The site on UPF0102 protein THIX_20807, from Burkholderiales, poses a mixed chemical problem. A helix interleaves greasy side chains with arginines, while the neighboring strand and loops present backbone groups, aromatic rings and acids. A binder, here a nanobody, has to cover the nonpolar surface while accommodating charges of both signs. All structures and binding effects described here are computed, and only experiments could confirm them.

Target sequence: MEDVGDMRQDPAKAATRPPGQVGALAEDAAWNYLQRQGLQLVERNYRVRGGEIDIIARDSKGPLVFVEVRARASAAFGGASASVDARKRARILLAARHYLMRFPGEMACRFDVVAIEGGQLHWIRDAFDADG

Starting nanobody: QVQLVESGGGLVQAGASLRLSCAASGSGSISNSPDTGWYRQAPGKQRELVAAIDSILNKPNYADSVKGRFTISRDRAKNMVYLQMNSLKPEDTAVYYCNFLIRVSSYWRMSWGQGTQVTVSS

Predicted complex (target, then binder):
Amino acid sequence: MEDVGDMRQDPAKAATRPPGQVGALAEDAAWNYLQRQGLQLVERNYRVRGGEIDIIARDSKGPLVFVEVRARASAAFGGASASVDARKRARILLAARHYLMRFPGEMACRFDVVAIEGGQLHWIRDAFDADG
Amino acid sequence: QVQLVESGGGLVQAGASLRLSCAASGSGSISNSPDTGWYRQAPGKQRELVAAIDSILNKPNYADSVKGRFTISRDRAKNMVYLQMNSLKPEDTAVYYCNFLIRVSSYWRMSWGQGTQVTVSS
């Protein structure tokens, strides 16, 4: 048993929350996981008019990582990257464009998804398809 | 790398129109529907987003200060992005930059042009 002592003992309740709404516990779990994987926190809950990003992090010597946190029981159905609808992706991109304005030069970035489903956490790296 | 060159700036009187152009060229992969935007920076102020077209919904988005006056468009075949600026005001005076947010291998990169000056006199 790998998840002893965690007060978040009912992932099914998290999975029934409305789409796009993630509780503070789910975001904390996502960040704790990503931190253990070596990412460095930049900012959480970045919001602009028309857009939002749950977690902004850096891969140690790599790009900025913009992370969407989702809690769904069925994220494995159709793949997590396929389940982030177009409107949500557009909102994330708008927020990222606003955030990237603070850098005077070119800045590399990546868009990841952390899906929490059935009490398990899945990190989908580079979850946004290139459409080119 | 992708190179971006803005043109079409100048000095105009309030109420006039200008059309800015941004040409993208260079080596590497460029999406047929690149995520593009126009930004501006006035002296002593922070850079602000003016207009953008996302690569997902292909839908323009505008800053509140320019809605109804400015129109962003693009010509995908020529890798050109335009900003039509109507009913210009002195507060629109700034250096205008275009950028592309494009996929490069396993990540995205935001590339910037060098800018074109727009000055609106009263």

Residues are numbered sequentially along each chain, without an antibody numbering scheme. Each round changes the parent sequence, meaning the best nanobody so far.

## Round 1: position 110

What happens when M110F puts an aromatic ring in place of a flexible CDR3 methionine?

Result: The change is predicted to be neutral, and the parent sequence stays. Both side chains lie against target R97 and L100, suggesting that either can supply the nonpolar surface for this part of the helix.

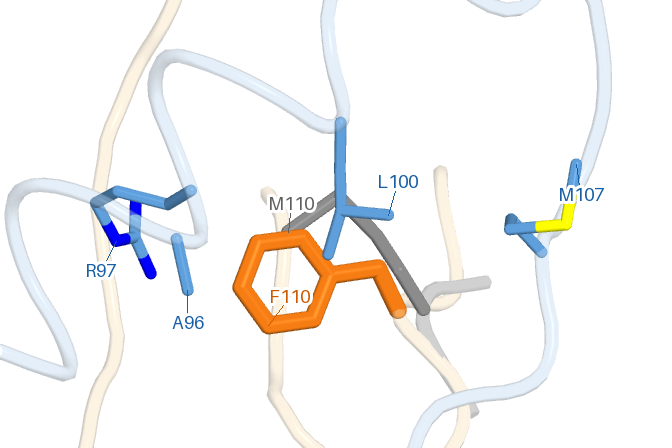
M110F beside target R97 and L100, with the old side chain in gray, the new one in orange and target residues in blue. The close-ups each come from a single predicted structure, whose polar contacts are dashed; some don't hold up in repeat predictions, and the text doesn't count them.

## Round 2: positions 37 and 107

How does the nanobody fare with G37D in CDR1 and Y107S in CDR3?

Result: Predicted affinity decreases sharply, and the pair is dropped. In the parent sequence, G37 grazes target R97 and Y107 rests on target A108. The variant has no reliable modelled pose. An aspartate may not fit where glycine sits, or serine may cover too little surface, but the two effects cannot be separated.

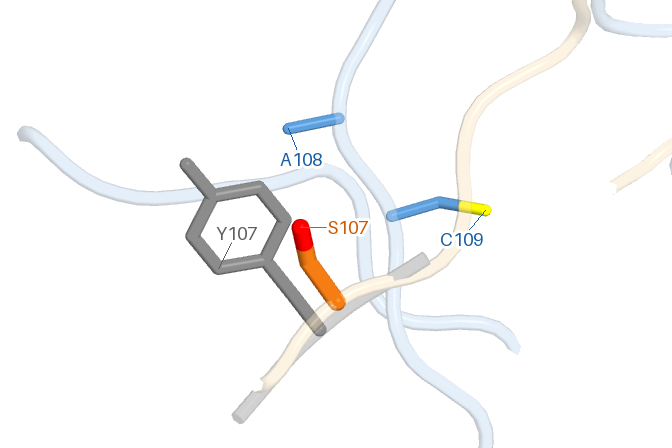
Y107S with target A108 and C109.

## Round 3: position 108

What does W108F, a smaller aromatic in CDR3, do?

Result: Predicted affinity is essentially unchanged, so W108 stays. The tryptophan forms a backbone-to-backbone hydrogen bond with target C109 and packs against target C109, F111, F128, D129 and A130. Phenylalanine keeps the hydrogen bond and the packing on target F111 and A130, which may be the part that matters most.

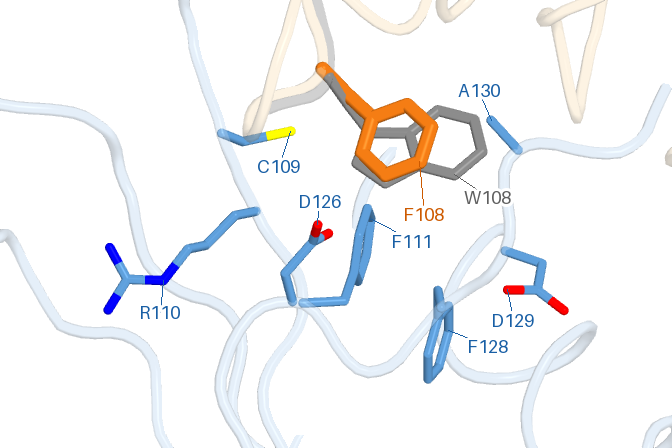
W108F among target C109, F111, F128, D129 and A130.

## Round 4: positions 52, 54 and 57

What follows from enlarging CDR2 side chains with A52T, D54L and L57F?

Result: The set is predicted to be strongly deleterious and is discarded. In the parent sequence, A52 meets target R97, D54 just reaches target A90, and L57 covers target A86, R87 and A90. The variant cannot be placed with confidence. Crowding against the helix is plausible, though no single change can be blamed.

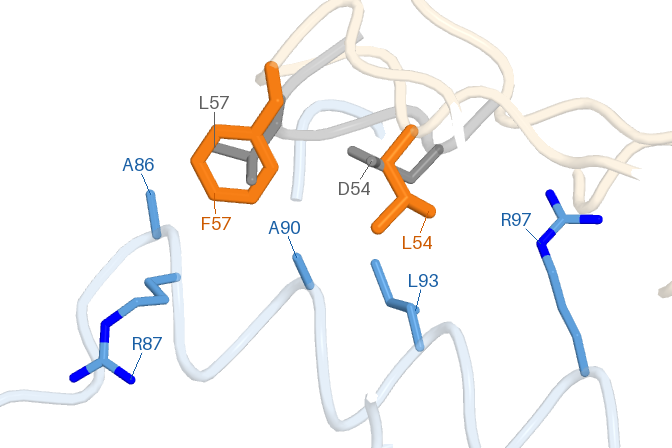
L57F and D54L near target A86, R87 and A90.

## Round 5: position 107

How does Y107R, which adds positive charge to CDR3, affect the design?

Result: The variant is predicted to bind worse, and tyrosine is retained. Arginine gives up the tyrosine's contact with target A108, touches target P63 instead, and comes close to target R110. Repulsion between the arginines, along with the lost packing, probably explains the decline.

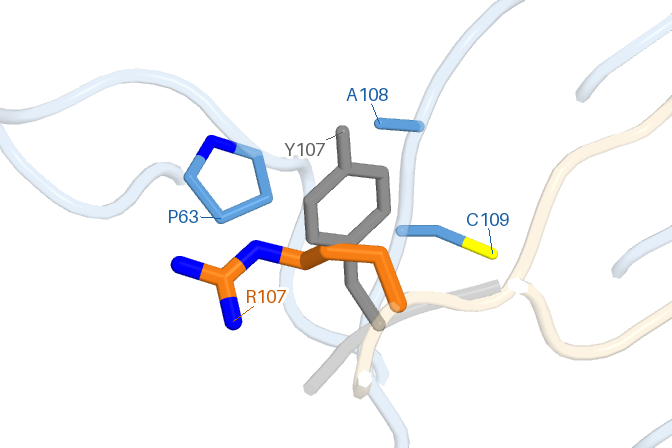
Y107R with target P63 and A108.

## Round 6: position 57

What is the effect of trimming a CDR2 leucine with L57A?

Result: The predicted effect is neutral, leaving the parent sequence in place. Leucine packs against target A86, R87 and A90, whereas alanine only brushes the two target alanines. Meanwhile, binder D35 picks up target L93 and R97, and binder D54 settles on target A90. Either the leucine contributes little or these adjustments compensate.

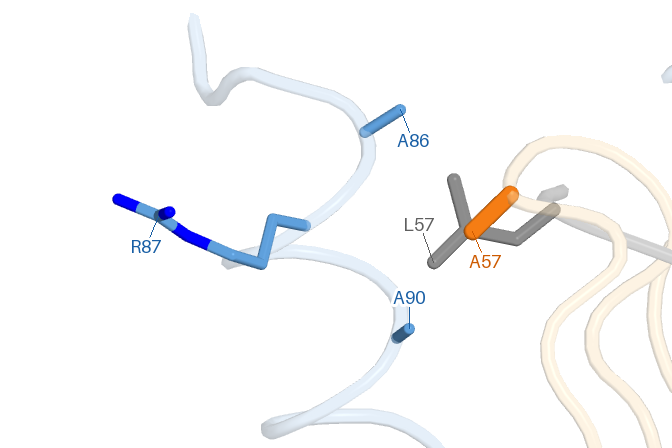
L57A facing target A86, R87 and A90.

## Round 7: positions 37, 103 and 109

What comes of G37E in CDR1 together with R103S and R109I in CDR3?

Result: Predicted affinity falls steeply, and none of the changes is kept. The parent sequence has salt bridges from R103 to target D126 and from R109 to target E106. Neither replacement can make such a bond, and no dependable pose emerges. As in round 2, an acid also replaces binder G37, which casts suspicion on that position without isolating it.

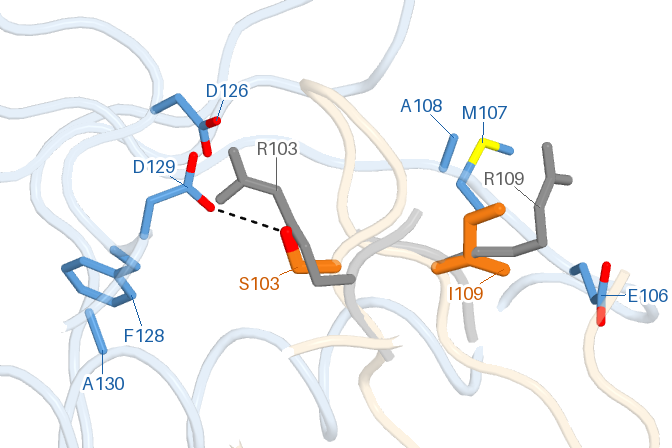
R103S and R109I near target D126, F128 and E106.

## Round 8: position 36

What does an acid in CDR1, introduced by T36D, do?

Result: This change is predicted to be beneficial, and the variant becomes the parent sequence. Threonine makes only glancing contact with target R97, while aspartate forms a salt bridge with it. The charge pairing apparently outweighs the packing lost between binder I56 and target L93, and between binder L57 and target A90.

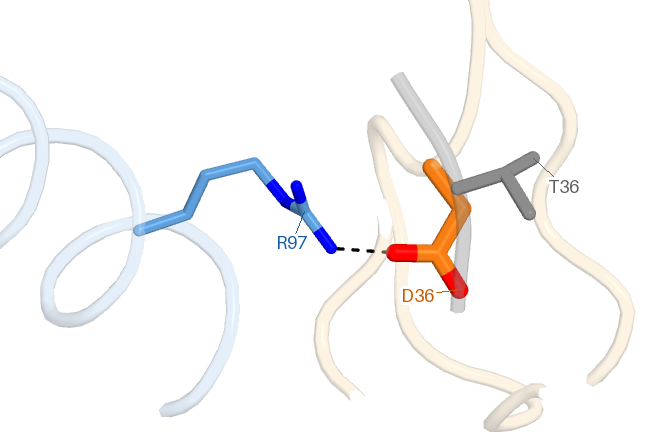
T36D next to target R97.

## Round 9: positions 99 and 100

How do N99E and F100Q, at the base of CDR3, affect the design?

Result: Predicted affinity increases, and both changes are carried forward. The hydrogen bond from binder N99 to target R97 becomes a salt bridge from E99. Binder F100 scarcely reaches that arginine, and Q100 has no consistent target contact. In CDR1, D35 now forms a salt bridge with target R97, and D36 makes a backbone hydrogen bond to it. Better charge complementarity is a likely explanation, although neither change is tested alone.

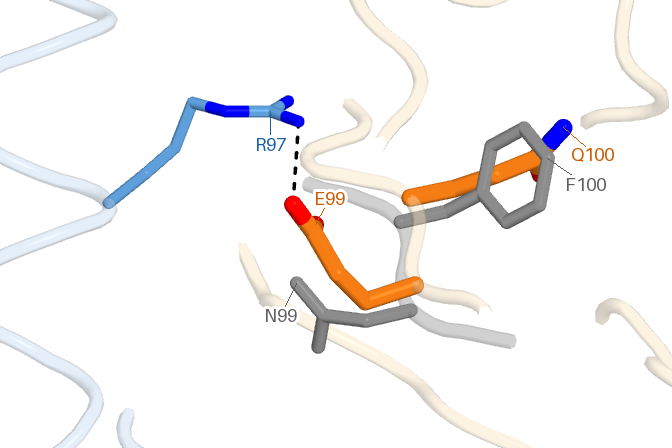
N99E and F100Q with target R97.

## Round 10: positions 34 and 110

What happens with P34Y in CDR1 and M110E in CDR3?

Result: The pair is predicted to bind much worse and is set aside. Binder P34 has no regular target contact, while binder M110 now lies against target R97, L100 and M101. The variant's pose is too uncertain to interpret. Glutamate may be a poor match for this largely greasy patch despite the nearby arginine, and losing proline could also reshape CDR1.

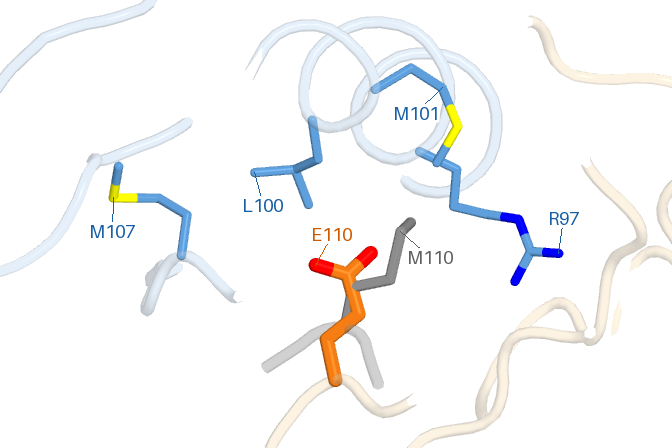
M110E, with the variant laid onto the earlier design's pose, beside target R97, L100 and M101.

## Round 11: positions 61, 101 and 103

What is the outcome of N61D in CDR2 with L101K and R103K in CDR3?

Result: A large decrease in affinity is predicted, so the parent sequence stands. There, N61 touches target L94, L101 packs against target L93 and R97, and R103 pairs with target D126. No trustworthy pose is found for the variant. N61D and L101K each put a charge beside a target leucine, and K101 would also face target R97, so either could be costly. R103K preserves the charge at its position.

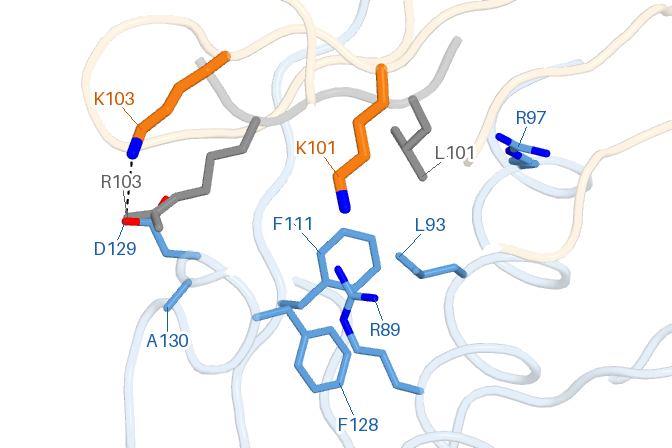
L101K and R103K with target L93, R97, F128 and A130.

## Round 12: positions 54, 103 and 109

How does D54M in CDR2 fare alongside R103K and R109Y in CDR3?

Result: The variant is predicted to bind better and takes over as the parent sequence. Binder M54 extends the aspartate's contact with target A90 to target L94, a nonpolar surface suited to methionine. Binder K103 keeps the salt bridge to target D126 and hydrogen bonds to the backbone of target F128. Binder Y109 trades the salt bridge with target E106 for packing on target A108. The backbone of binder I53 also gains a hydrogen bond to target R97.

The credit belongs to the set. Still, lysine is tolerated at 103 here, which points to the other changes in round 11.

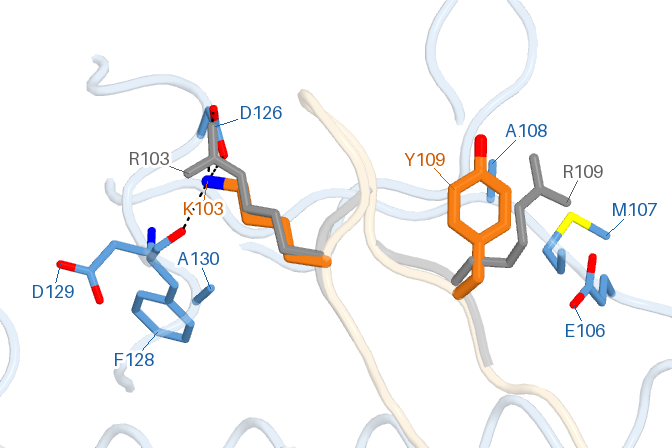
R103K and R109Y with target D126, F128, E106 and A108.

## Round 13: position 101

What does shortening a CDR3 leucine with L101V do?

Result: The change is predicted to be deleterious, and leucine remains. Valine still touches target R97 but no longer reaches target L93, and binder N61 and Y107 lose their packing on target L94 and A108, respectively. Since both side chains are nonpolar, reach and shape seem to matter here.

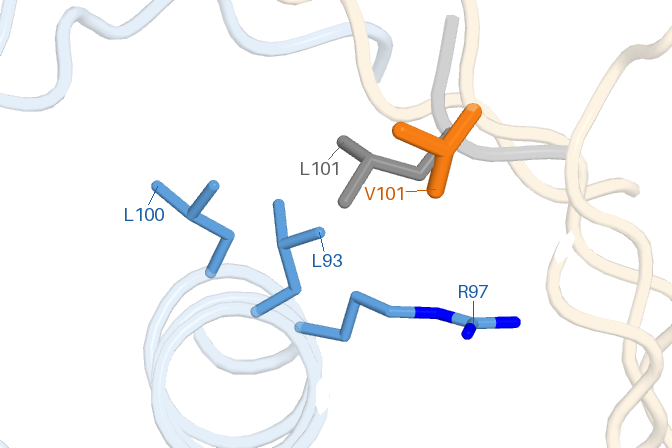
L101V beside target L93 and R97.

## Round 14: positions 35 and 36

What follows when D35S and D36V remove neighboring acids from CDR1?

Result: Predicted affinity decreases, so both aspartates stay. Binder S35 hydrogen bonds to target R97 where D35 packs against it, and binder V36 keeps the backbone hydrogen bond made by D36. The bond from binder I53 to that arginine disappears. Neither aspartate forms a salt bridge in this parent's model, but their negative charge may still favor the arginine at longer range.

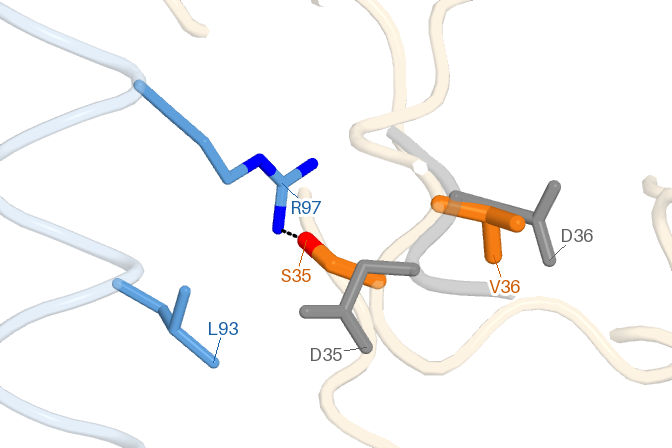
D35S and D36V near target L93 and R97.

## Round 15: positions 108 and 110

How do W108A and M110F behave together in CDR3?

Result: This combination is predicted to be highly deleterious and is not adopted. Binder A108 keeps the backbone hydrogen bond with target C109 but loses all the tryptophan's packing, including that on target L93, F111, F128 and A130. Binder F110 touches target R97 and L100 but misses target M101. Because M110F alone is predicted to be neutral in round 1, albeit in an earlier parent sequence, losing the ring at 108 is the likelier cause.

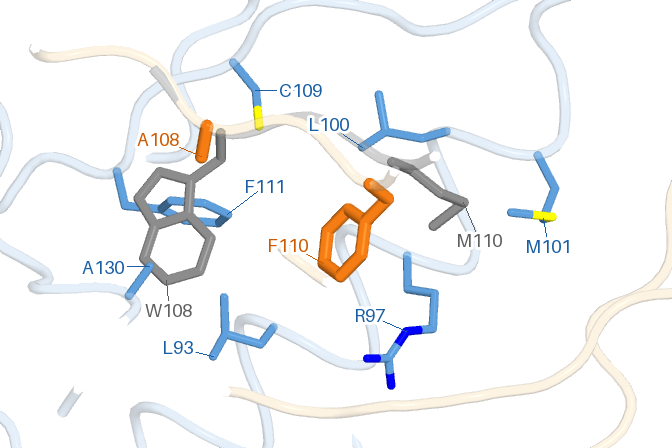
W108A and M110F with target C109, F111, A130, R97 and L100.

## Round 16: position 61

What happens when N61V replaces a polar CDR2 side chain with a branched, nonpolar one?

Result: The variant is predicted to bind far worse, and asparagine is kept. N61 packs against target L94, which valine hardly reaches. Binder I53 loses its hydrogen bond to target R97, and binder Y107 leaves target A108. These losses do not fully explain so large an effect; asparagine may help maintain the shape of CDR2.

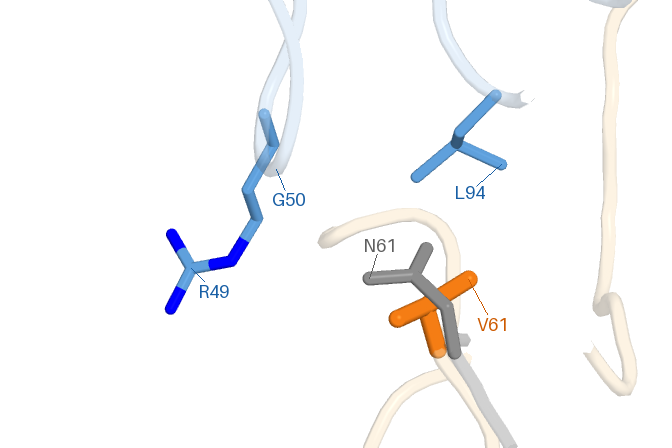
N61V with target L94, R49 and G50.

## What the predictions favor

The best design is the one from round 12, carrying T36D, D54M, N99E, F100Q, R103K and R109Y. It is predicted to bind much better than the starting nanobody, and its interface is modelled with confidence.

Final nanobody: QVQLVESGGGLVQAGASLRLSCAASGSGSISNSPDDGWYRQAPGKQRELVAAIMSILNKPNYADSVKGRFTISRDRAKNMVYLQMNSLKPEDTAVYYCEQLIKVSSYWYMSWGQGTQVTVSS

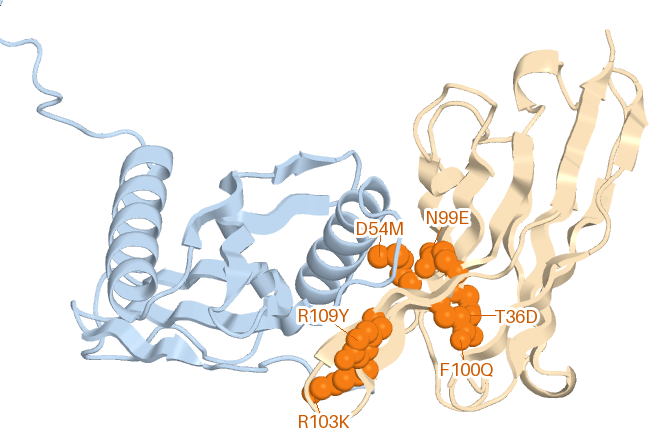
The whole final complex, with the target in pale blue, the binder in pale orange and side chains that differ from the start as orange spheres.

The predictions favor surrounding target R97 with acids and backbone hydrogen bond partners, supplied by binder D35, D36, E99 and I53. The greasy face of the same helix suits a full-length leucine at binder 101 and methionine or phenylalanine at 110. Methionine at 54 fits there too, though it arrives with other changes. Asparagine is preferred to valine at 61, while 57 tolerates alanine.

Beside the helix, the models favor an aromatic ring at binder 108 against target F111 and A130, with its backbone bonded to target C109. Lysine or arginine at binder 103 pairs with target D126, and tyrosines at 107 and 109 cover target A108.

The predictions argue against arginine at binder 107, shortening L101, removing the CDR1 acids together and, most likely, stripping the ring from 108. Acids at binder 37, charges at 61, 101 or 110, and enlarging several CDR2 side chains at once also look risky, although that evidence comes only from combined changes.